Designing a minibinder against a DUF1016 domain-containing protein

The target was a bacterial DUF1016 domain-containing protein.

Target sequence: MKDLQNTQLLQNISSLLDNARKKVAVAVNQTIVLSYYEIGRMIVEDEQNGENRAEYGKAVLKDLSLHLTEKFYEIENRILLTF

Starting binder sequence: EELREEGKKYLKELVDDDEDSAIDEFIALLLALMAALSPKFLPPEEALKNMKKWAEFLLEMKDEMKKEGANSAREAGEFFMREDVYEKMLKLVQ

Predicted structure:
């Protein structure tokens, strides 16, 4: 009886943690979706307020990519370093 | 370790197109963001699956932008602001 209740408690806790992990995964992906849209918007608005040149936009994207890679590279090491 | 190598694989595929275009740089930026976020908040196996899913999506969008003649940062931004692209992303994340 006690062993069966401990097994059920462990299953319930395991299920709770599983659901929590799923919620984290959903939140990560929702954040990615919103971020991709917002990055698009920011780039479009930057072009409207700044110089209207294709070379300028490319340089900004390259600079942003390098900064993001460097910032997160400190944590995840070499995944996104240039290639 | 596997996540790092998988991320390098997708980035290398993007760069090996040998096109130093605004579209390629835009996709690299989005890949960098996804690769930074997924491993930080997800277990390694789930992070790898998530990275593969998004990388494949981003490569498809690169091809679609190039097929439509997009070649500037503004056009790449406008592409990802499109409602149909947003809907595809919502569908991707389930």
């Amino acid at each position: 009886m006690k062993d069966l209740q401990n097994t059920q408690l462990l299953q319930n806790i395991s299920s709770l943690l599983d659901n929590a992990r799923k919620k984290v995964a959903v939140a990560v992906n929702q954040t990615i979706v919103l971020s991709y849209y917002e990055i698009g918007r920011m780039i479009v608005e930057d072009e409207q307020n700044g110089e209207n040149r294709a070379e300028y936009g490319k340089a900004v994207l390259k600079d942003l990519s390098l900064h993001l890679t460097e910032k997160f590279y400190e944590i995840e090491n070499r995944i996104l370093l240039t290639f | 370790e596997e996540l790092r190598e998988e991320g390098k694989k997708y980035l290398k595929e993007l760069v090996d197109d040998d096109e130093d275009s605004a579209i390629d740089e835009f996709i690299a930026l989005l890949l960098a963001l996804m690769a930074a976020l997924s491993p930080k908040f997800l277990p390694p196996e789930e992070a790898l699956k998530n990275m593969k899913k998004w990388a494949e999506f981003l490569l498809e969008m690169k091809d679609e932008m190039k097929k439509e003649g997009a070649n500037s940062a503004r056009e790449a931004g406008e592409f990802f602001m499109r409602e149909d692209v947003y809907e595809k992303m919502l569908k991707l994340v389930q």

All structures and effects on binding described here were computed, and none was tested by experiment.

Variant 1. With R4M in the binder's first helix and M89F in its fifth, we expected weaker binding than from the starting design. The first edit removed a positive charge, and the second replaced a flexible side chain with a rigid ring. Neither design could be placed reliably on the target, so no contacts explained the difference, and both edits were dropped.

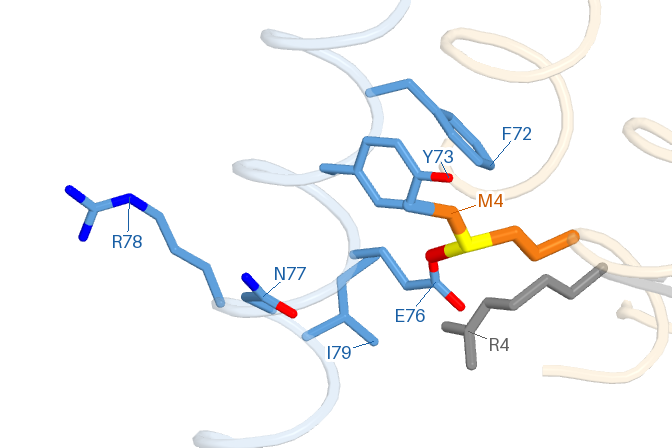
R4M near target Phe72, Tyr73, Glu76 and Asn77, with the old side chain in gray, the new one in orange and target residues in blue. These views use one predicted model apiece and draw its polar contacts as dashes; the text goes by what most predictions agree on, which may be fewer bonds.

Variant 2. Relative to the starting design, D20S seemed to leave predicted complex formation about the same. Serine kept this binder loop position small and polar while removing its negative charge. The binder's placement remained uncertain, so the result said little about whether that charge could be useful. Asp20 stayed.

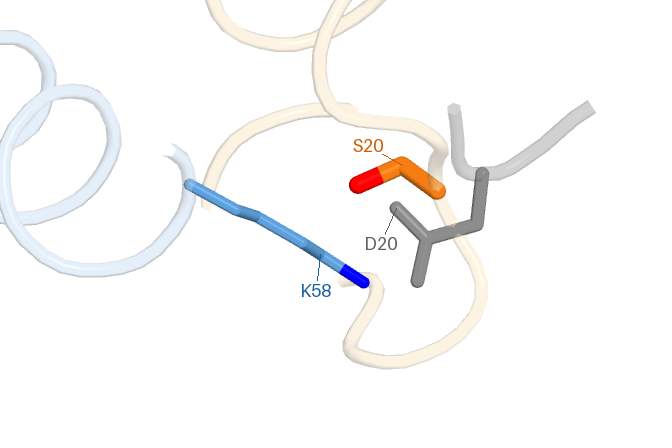
D20S beside target Lys58.

Variant 3. Combining S21V in the same loop with L30V in helix 2 left the starting design as the better predicted binder. Both edits introduced valine, which branches close to the backbone and restricts its shape. With no dependable model of either complex, this comparison could not assign the loss to one position. Neither edit was kept.

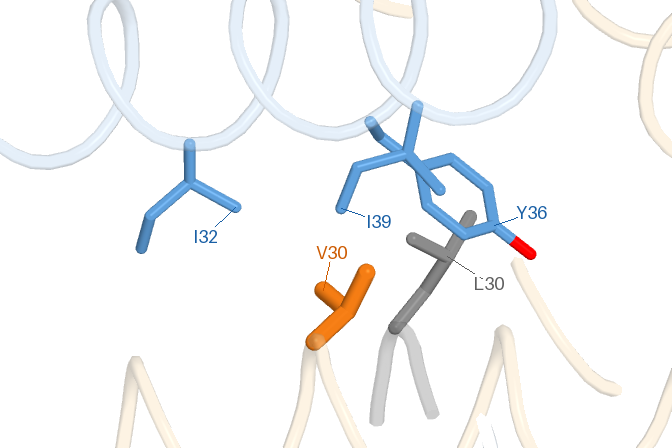
L30V with target Ile32, Tyr36 and Ile39.

Variant 4. The R4Q and S21Y variant looked like a wash in the predictions. It exchanged a charge in helix 1 for a neutral amide and put a large aromatic ring in the loop. Despite these substantial changes in chemistry, no well-defined interface emerged, and the starting design remained the best so far.

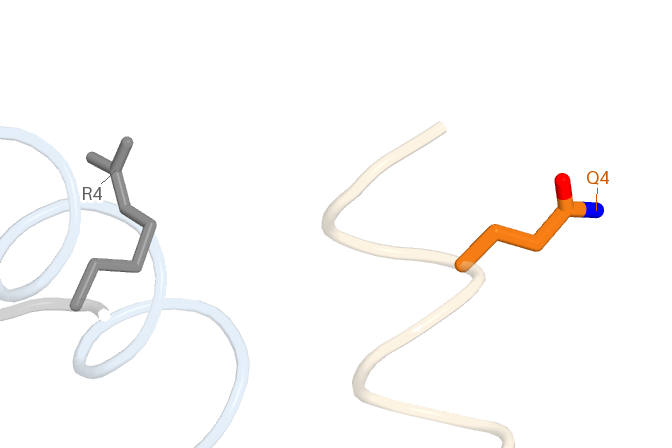
R4Q, with the old binder laid onto the new pose and no target residue near enough to draw.

Variant 5. A32Q in helix 2 and L42N in the loop after it likely disfavored complex formation in the model. Each replaced a nonpolar side chain with a polar amide, which is costly to bury without hydrogen-bond partners. That was only a possible reason, because the binder still had no settled position on the target. Both edits were discarded.

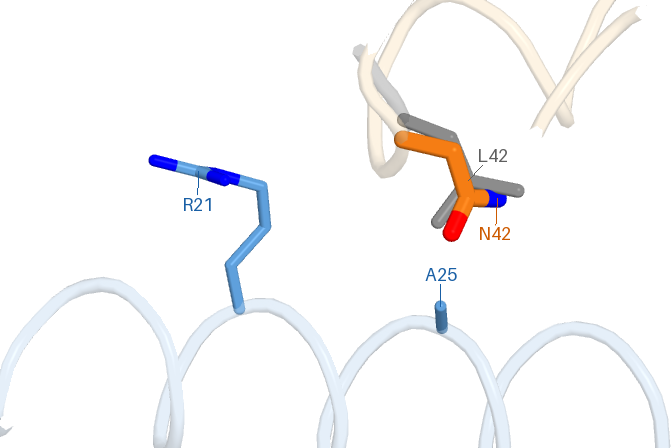
L42N near target Arg21 and Ala25, with the old binder laid onto the new pose.

Variant 6. For L30V alone, we expected binding to be weaker than the starting design's. This edit could therefore have accounted for the loss in variant 3 without any help from S21V. There were no trustworthy contacts to compare, but valine is shorter than leucine and less comfortable in a helix, and either property might have mattered. Leu30 was retained.

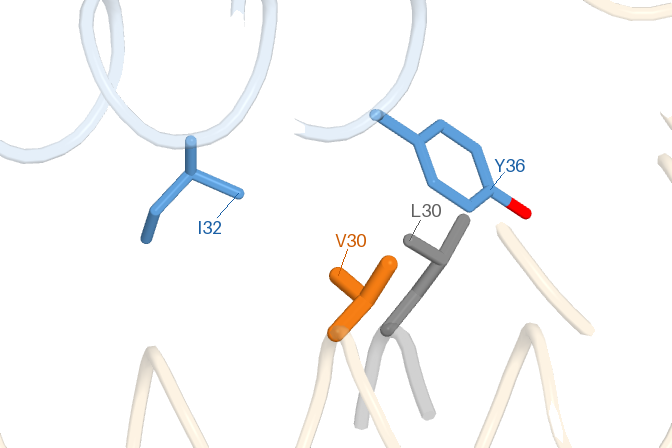
L30V near target Ile32 and Tyr36, with the old binder laid onto the new pose.

Variant 7. Relative to the starting design, G7Y in helix 1 and A36I in helix 2 seemed to favor predicted complex formation. For the first time, the model placed the binder with confidence. The binder's Tyr7 formed a hydrogen bond to target Thr69 and lay against Thr69 and Phe72, while its Ile36 met target Leu68, Lys71 and Phe72.

Glycine and alanine offer little surface for packing, so the larger side chains plausibly let the two helices grip the same largely nonpolar patch. Their separate contributions were unknown. This variant became the best design so far, and both edits were carried forward.

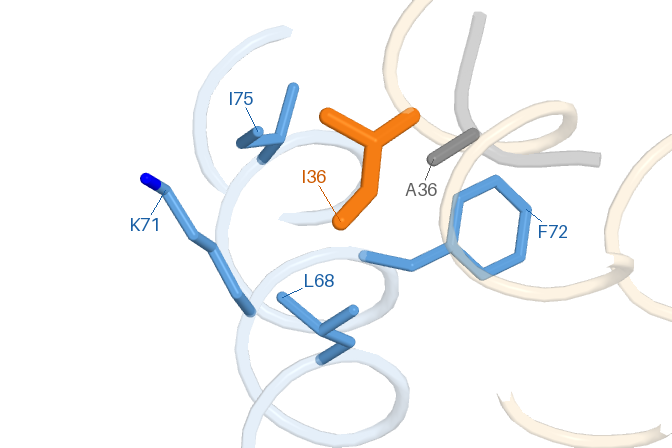
A36I with target Leu68, Lys71, Phe72 and Ile75.

Variant 8. With A22V in helix 2 and F80W in helix 4, the best design so far was roughly matched as a predicted binder. Both enlarged side chains kept their old partners, with binder position 22 against target Lys58 and position 80 against target Tyr36.

Elsewhere, binder Leu37 gained contact with target Ile32, and binder Ala73 with target Glu47. Binder Lys8 and Phe26 lost contact with target Tyr73 and Gly40, respectively. The extra bulk appeared to redistribute the packing without improving it, and the edits were not kept.

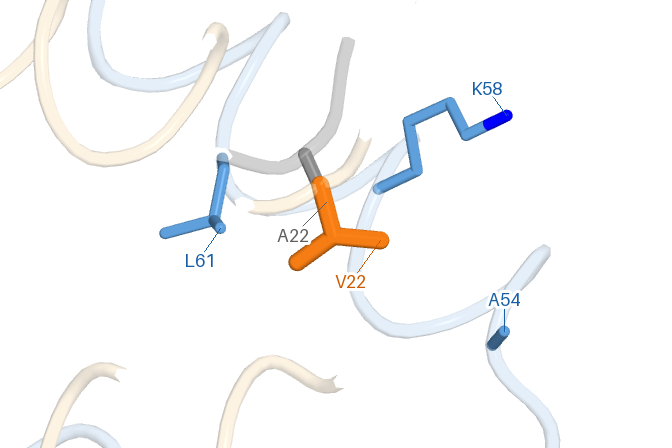
A22V with target Ala54, Lys58 and Leu61.

Variant 9. The A73K variant looked like a step backward in predicted binding. In helix 4, the binder's Ala73 had rested against target Gly57 and Leu61, but with lysine there the complex could no longer be modeled reliably. A methyl group facing a glycine lets two helices approach closely, and a long, charged side chain probably did not suit that spot. Ala73 stayed.

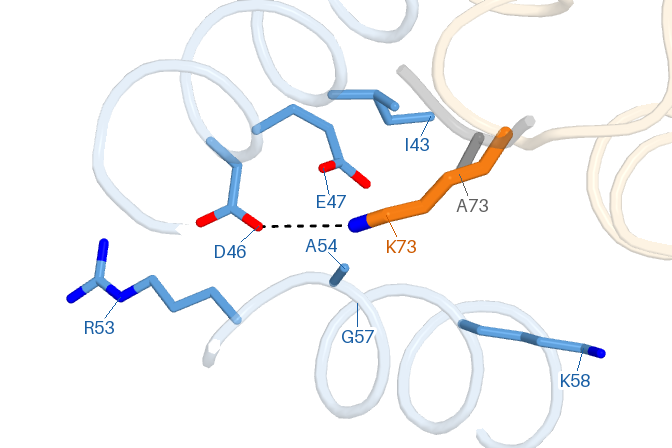
A73K with surrounding target residues, including Ile43, Glu47, Gly57 and Lys58.

Variant 10. Together, I36T, L42K and L58I likely disfavored complex formation, and by a large predicted margin. The binder's Ile36 had contacted target Leu68, Lys71 and Phe72, its loop residue Leu42 had touched target Ala25, and its Leu58 in helix 3 had lain against target Tyr36. After the edits, no reliable placement remained.

Threonine and lysine brought polar groups to nonpolar contacts, while isoleucine changed the shape of the side chain facing the target's tyrosine ring. Any of these could have contributed, and all were rejected.

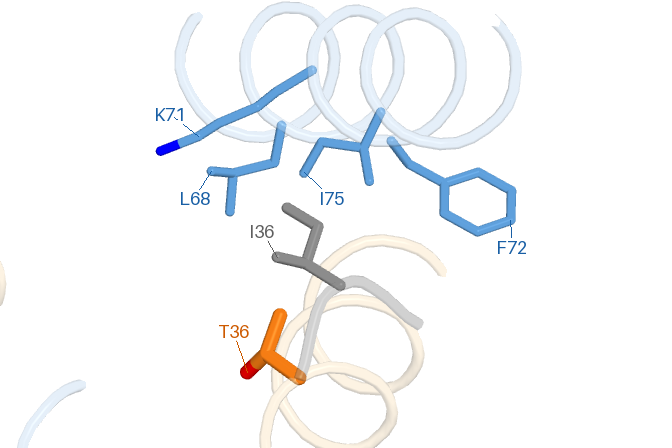
I36T with target Leu68, Lys71, Phe72 and Ile75, the variant laid onto the earlier design's pose.

Variant 11. For N71T with R74K, we expected binding on par with the best design so far. The binder's loop position 71 had no consistent contact with the target as either residue. In helix 4, Arg74 had only grazed target Ile43, Val44 and Glu47, whereas Lys74 settled against Val44 and Glu47. Binder Arg4 also gained a backbone hydrogen bond with target Glu76. These additions brought no clear predicted benefit, and neither edit went forward.

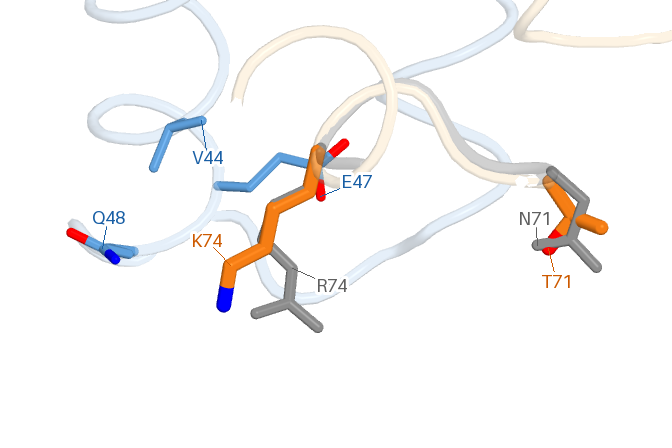
R74K and N71T, with target Val44, Glu47 and Gln48.

Variant 12. Relative to the best design so far, K8E, P39A and R74F seemed to favor predicted complex formation strongly. In helix 1, Lys8 had simply leaned on target Tyr73, whereas Glu8 made a hydrogen bond to it, as suits a carboxylate near a tyrosine hydroxyl. In helix 2, Pro39 had lacked a lasting contact, whereas Ala39 reached target Phe72, perhaps because removing proline eased the helix's geometry. Phe74 replaced arginine's glancing contacts with packing against target Val44, Glu47 and Gln48.

Binder Ile36 also reached target Ile75, and binder Met51 reached target Phe72, although binder Arg4 lost its hydrogen bond to target Asn77. The gain could not be credited to any single edit, and all three were carried forward.

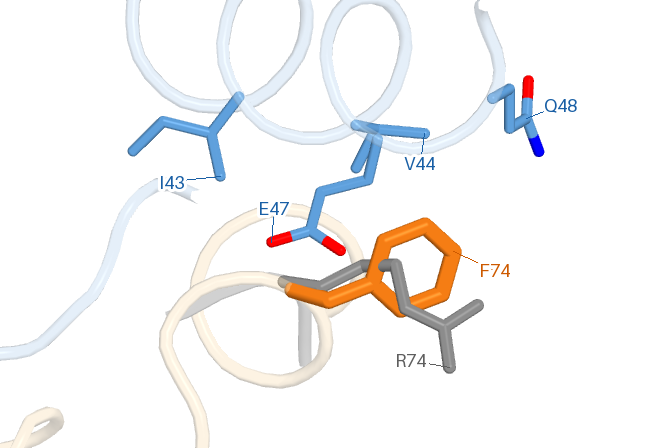
R74F with target Ile43, Val44, Glu47 and Gln48.

Variant 13. Once E2T was made, the best design so far was outperformed as a predicted binder. The contacts did not explain this. Position 2, just before the binder's first helix, had no regular target partner before or after. Binder Glu1 even lost a backbone hydrogen bond with target Glu76, and binder Met51 lost its contact with target Phe72. Threonine can cap the start of a helix, so an indirect effect was possible. The edit was kept.

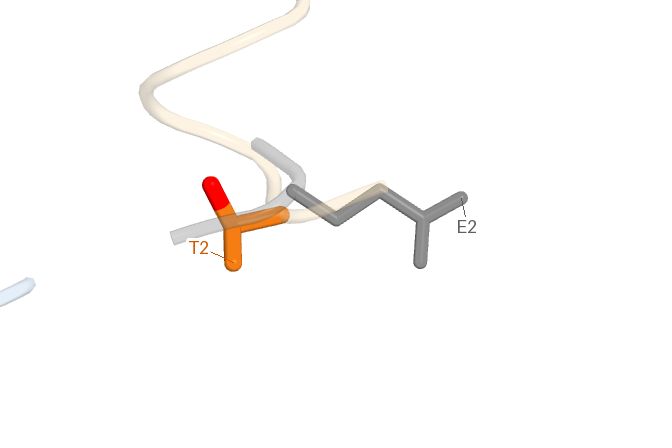
E2T, with no target residue near enough to draw.

Variant 14. The F74K variant looked like an even trade in predicted binding. The binder's Phe74 had covered target Val44, Glu47 and Gln48, while lysine touched only Glu47. The ring's broader packing thus seemed dispensable, which suggested that the large gain in variant 12 had not depended on an aromatic residue here. With nothing gained, Phe74 stayed.

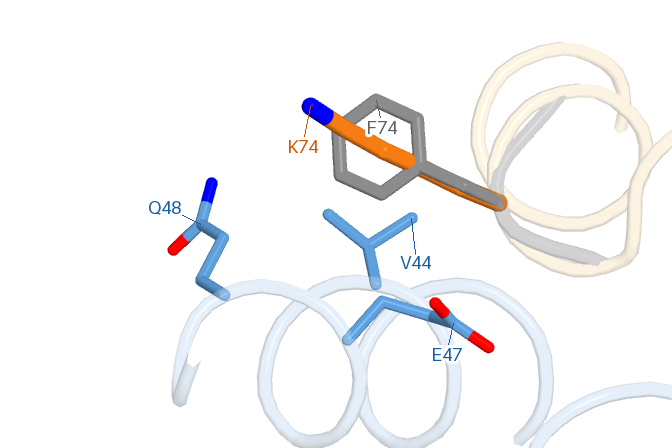
F74K with target Val44, Glu47 and Gln48.

Variant 15. A35S, A73K and F74K together likely disfavored complex formation, with a large predicted loss. In helix 2, Ser35 still touched target Phe72, as alanine had, but brought a hydroxyl to that nonpolar surface. Binder Lys74 again contacted only target Glu47. Binder Lys73 gave up alanine's contacts with target Gly57 and Leu61, instead touching Ile43 and Glu47 and forming a salt bridge with the latter. Binder Ala22 lost target Lys58, and binder Glu25 lost both its packing against target Leu61 and its hydrogen bond to Ser65.

Since F74K alone had been neutral and A73K alone unfavorable in an earlier design, Lys73 was the leading suspect, though Ser35 could have contributed. The new salt bridge did not rescue the variant, and it was dropped.

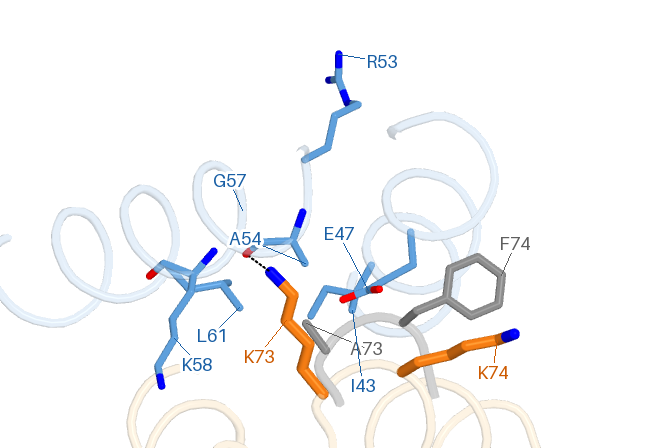
A73K and F74K with nearby target residues, including Ile43, Glu47, Gly57 and Leu61.

Variant 16. For K40E in helix 2, we expected binding comparable to that of the best design so far. The binder's Lys40 had packed against target Ile75, whereas the shorter glutamate only brushed Ile75 and Arg78. Binder Glu25 also lost its hydrogen bond to target Ser65. Neither charge seemed clearly preferred at position 40, and the edit was not kept.

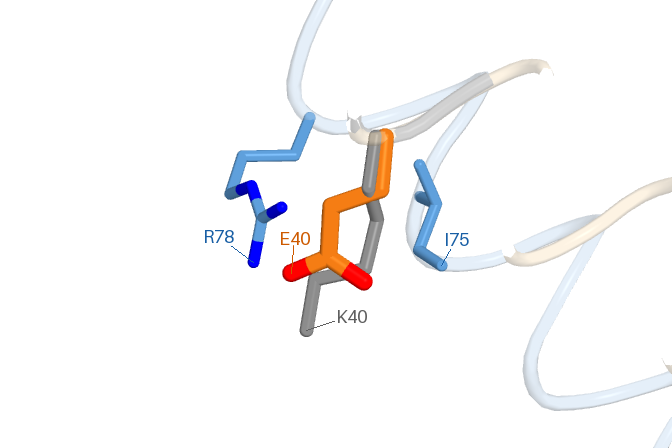
K40E with target Ile75 and Arg78.

The best design overall was variant 13, which carried E2T, G7Y, K8E, A36I, P39A and R74F. It had a confidently modeled interface and was predicted to bind far better than the starting design.

Final binder sequence: ETLREEYEKYLKELVDDDEDSAIDEFIALLLALMAILSAKFLPPEEALKNMKKWAEFLLEMKDEMKKEGANSAFEAGEFFMREDVYEKMLKLVQ

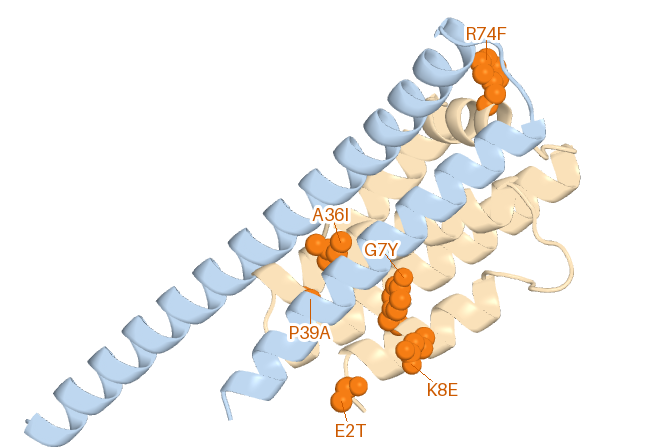
The whole final complex, with the target in pale blue, the binder in pale orange and the side chains that differ from the start as orange spheres.

For this target, the predictions favored nonpolar coverage of the patch around its Leu68, Phe72 and Ile75. The binder supplied this with aromatic Tyr7, branched Ile36 and small Ala35 and Ala39, while its Tyr7 and Glu8 added hydrogen bonds to target Thr69 and Tyr73. A second patch, around target Ile32, Val33 and Tyr36, was covered by large hydrophobic binder residues, including Leu30, Leu33, Trp54, Phe57, Leu58, Phe80 and Met89. Binder Phe26 lay against target Ile39, Gly40, Ile43 and Leu61. Polar links joined binder Asp20 to target Lys58, binder Glu25 to target Ser65, and binder Asn50 and Trp54 to target Asn29. Many of these contacts were never tested individually.

The predictions also favored a small alanine at binder position 73, facing target Gly57 and Leu61, and leucine over valine at position 30. Threonine was preferred to glutamate at position 2, for reasons that remained unclear. Position 74 tolerated phenylalanine or lysine, and position 40 either charge. The changes to avoid were lysine at position 73, even when it could form a salt bridge, and probably polar groups at the nonpolar contacts of positions 32, 35, 36 and 42, although those were tried only in combination with other edits.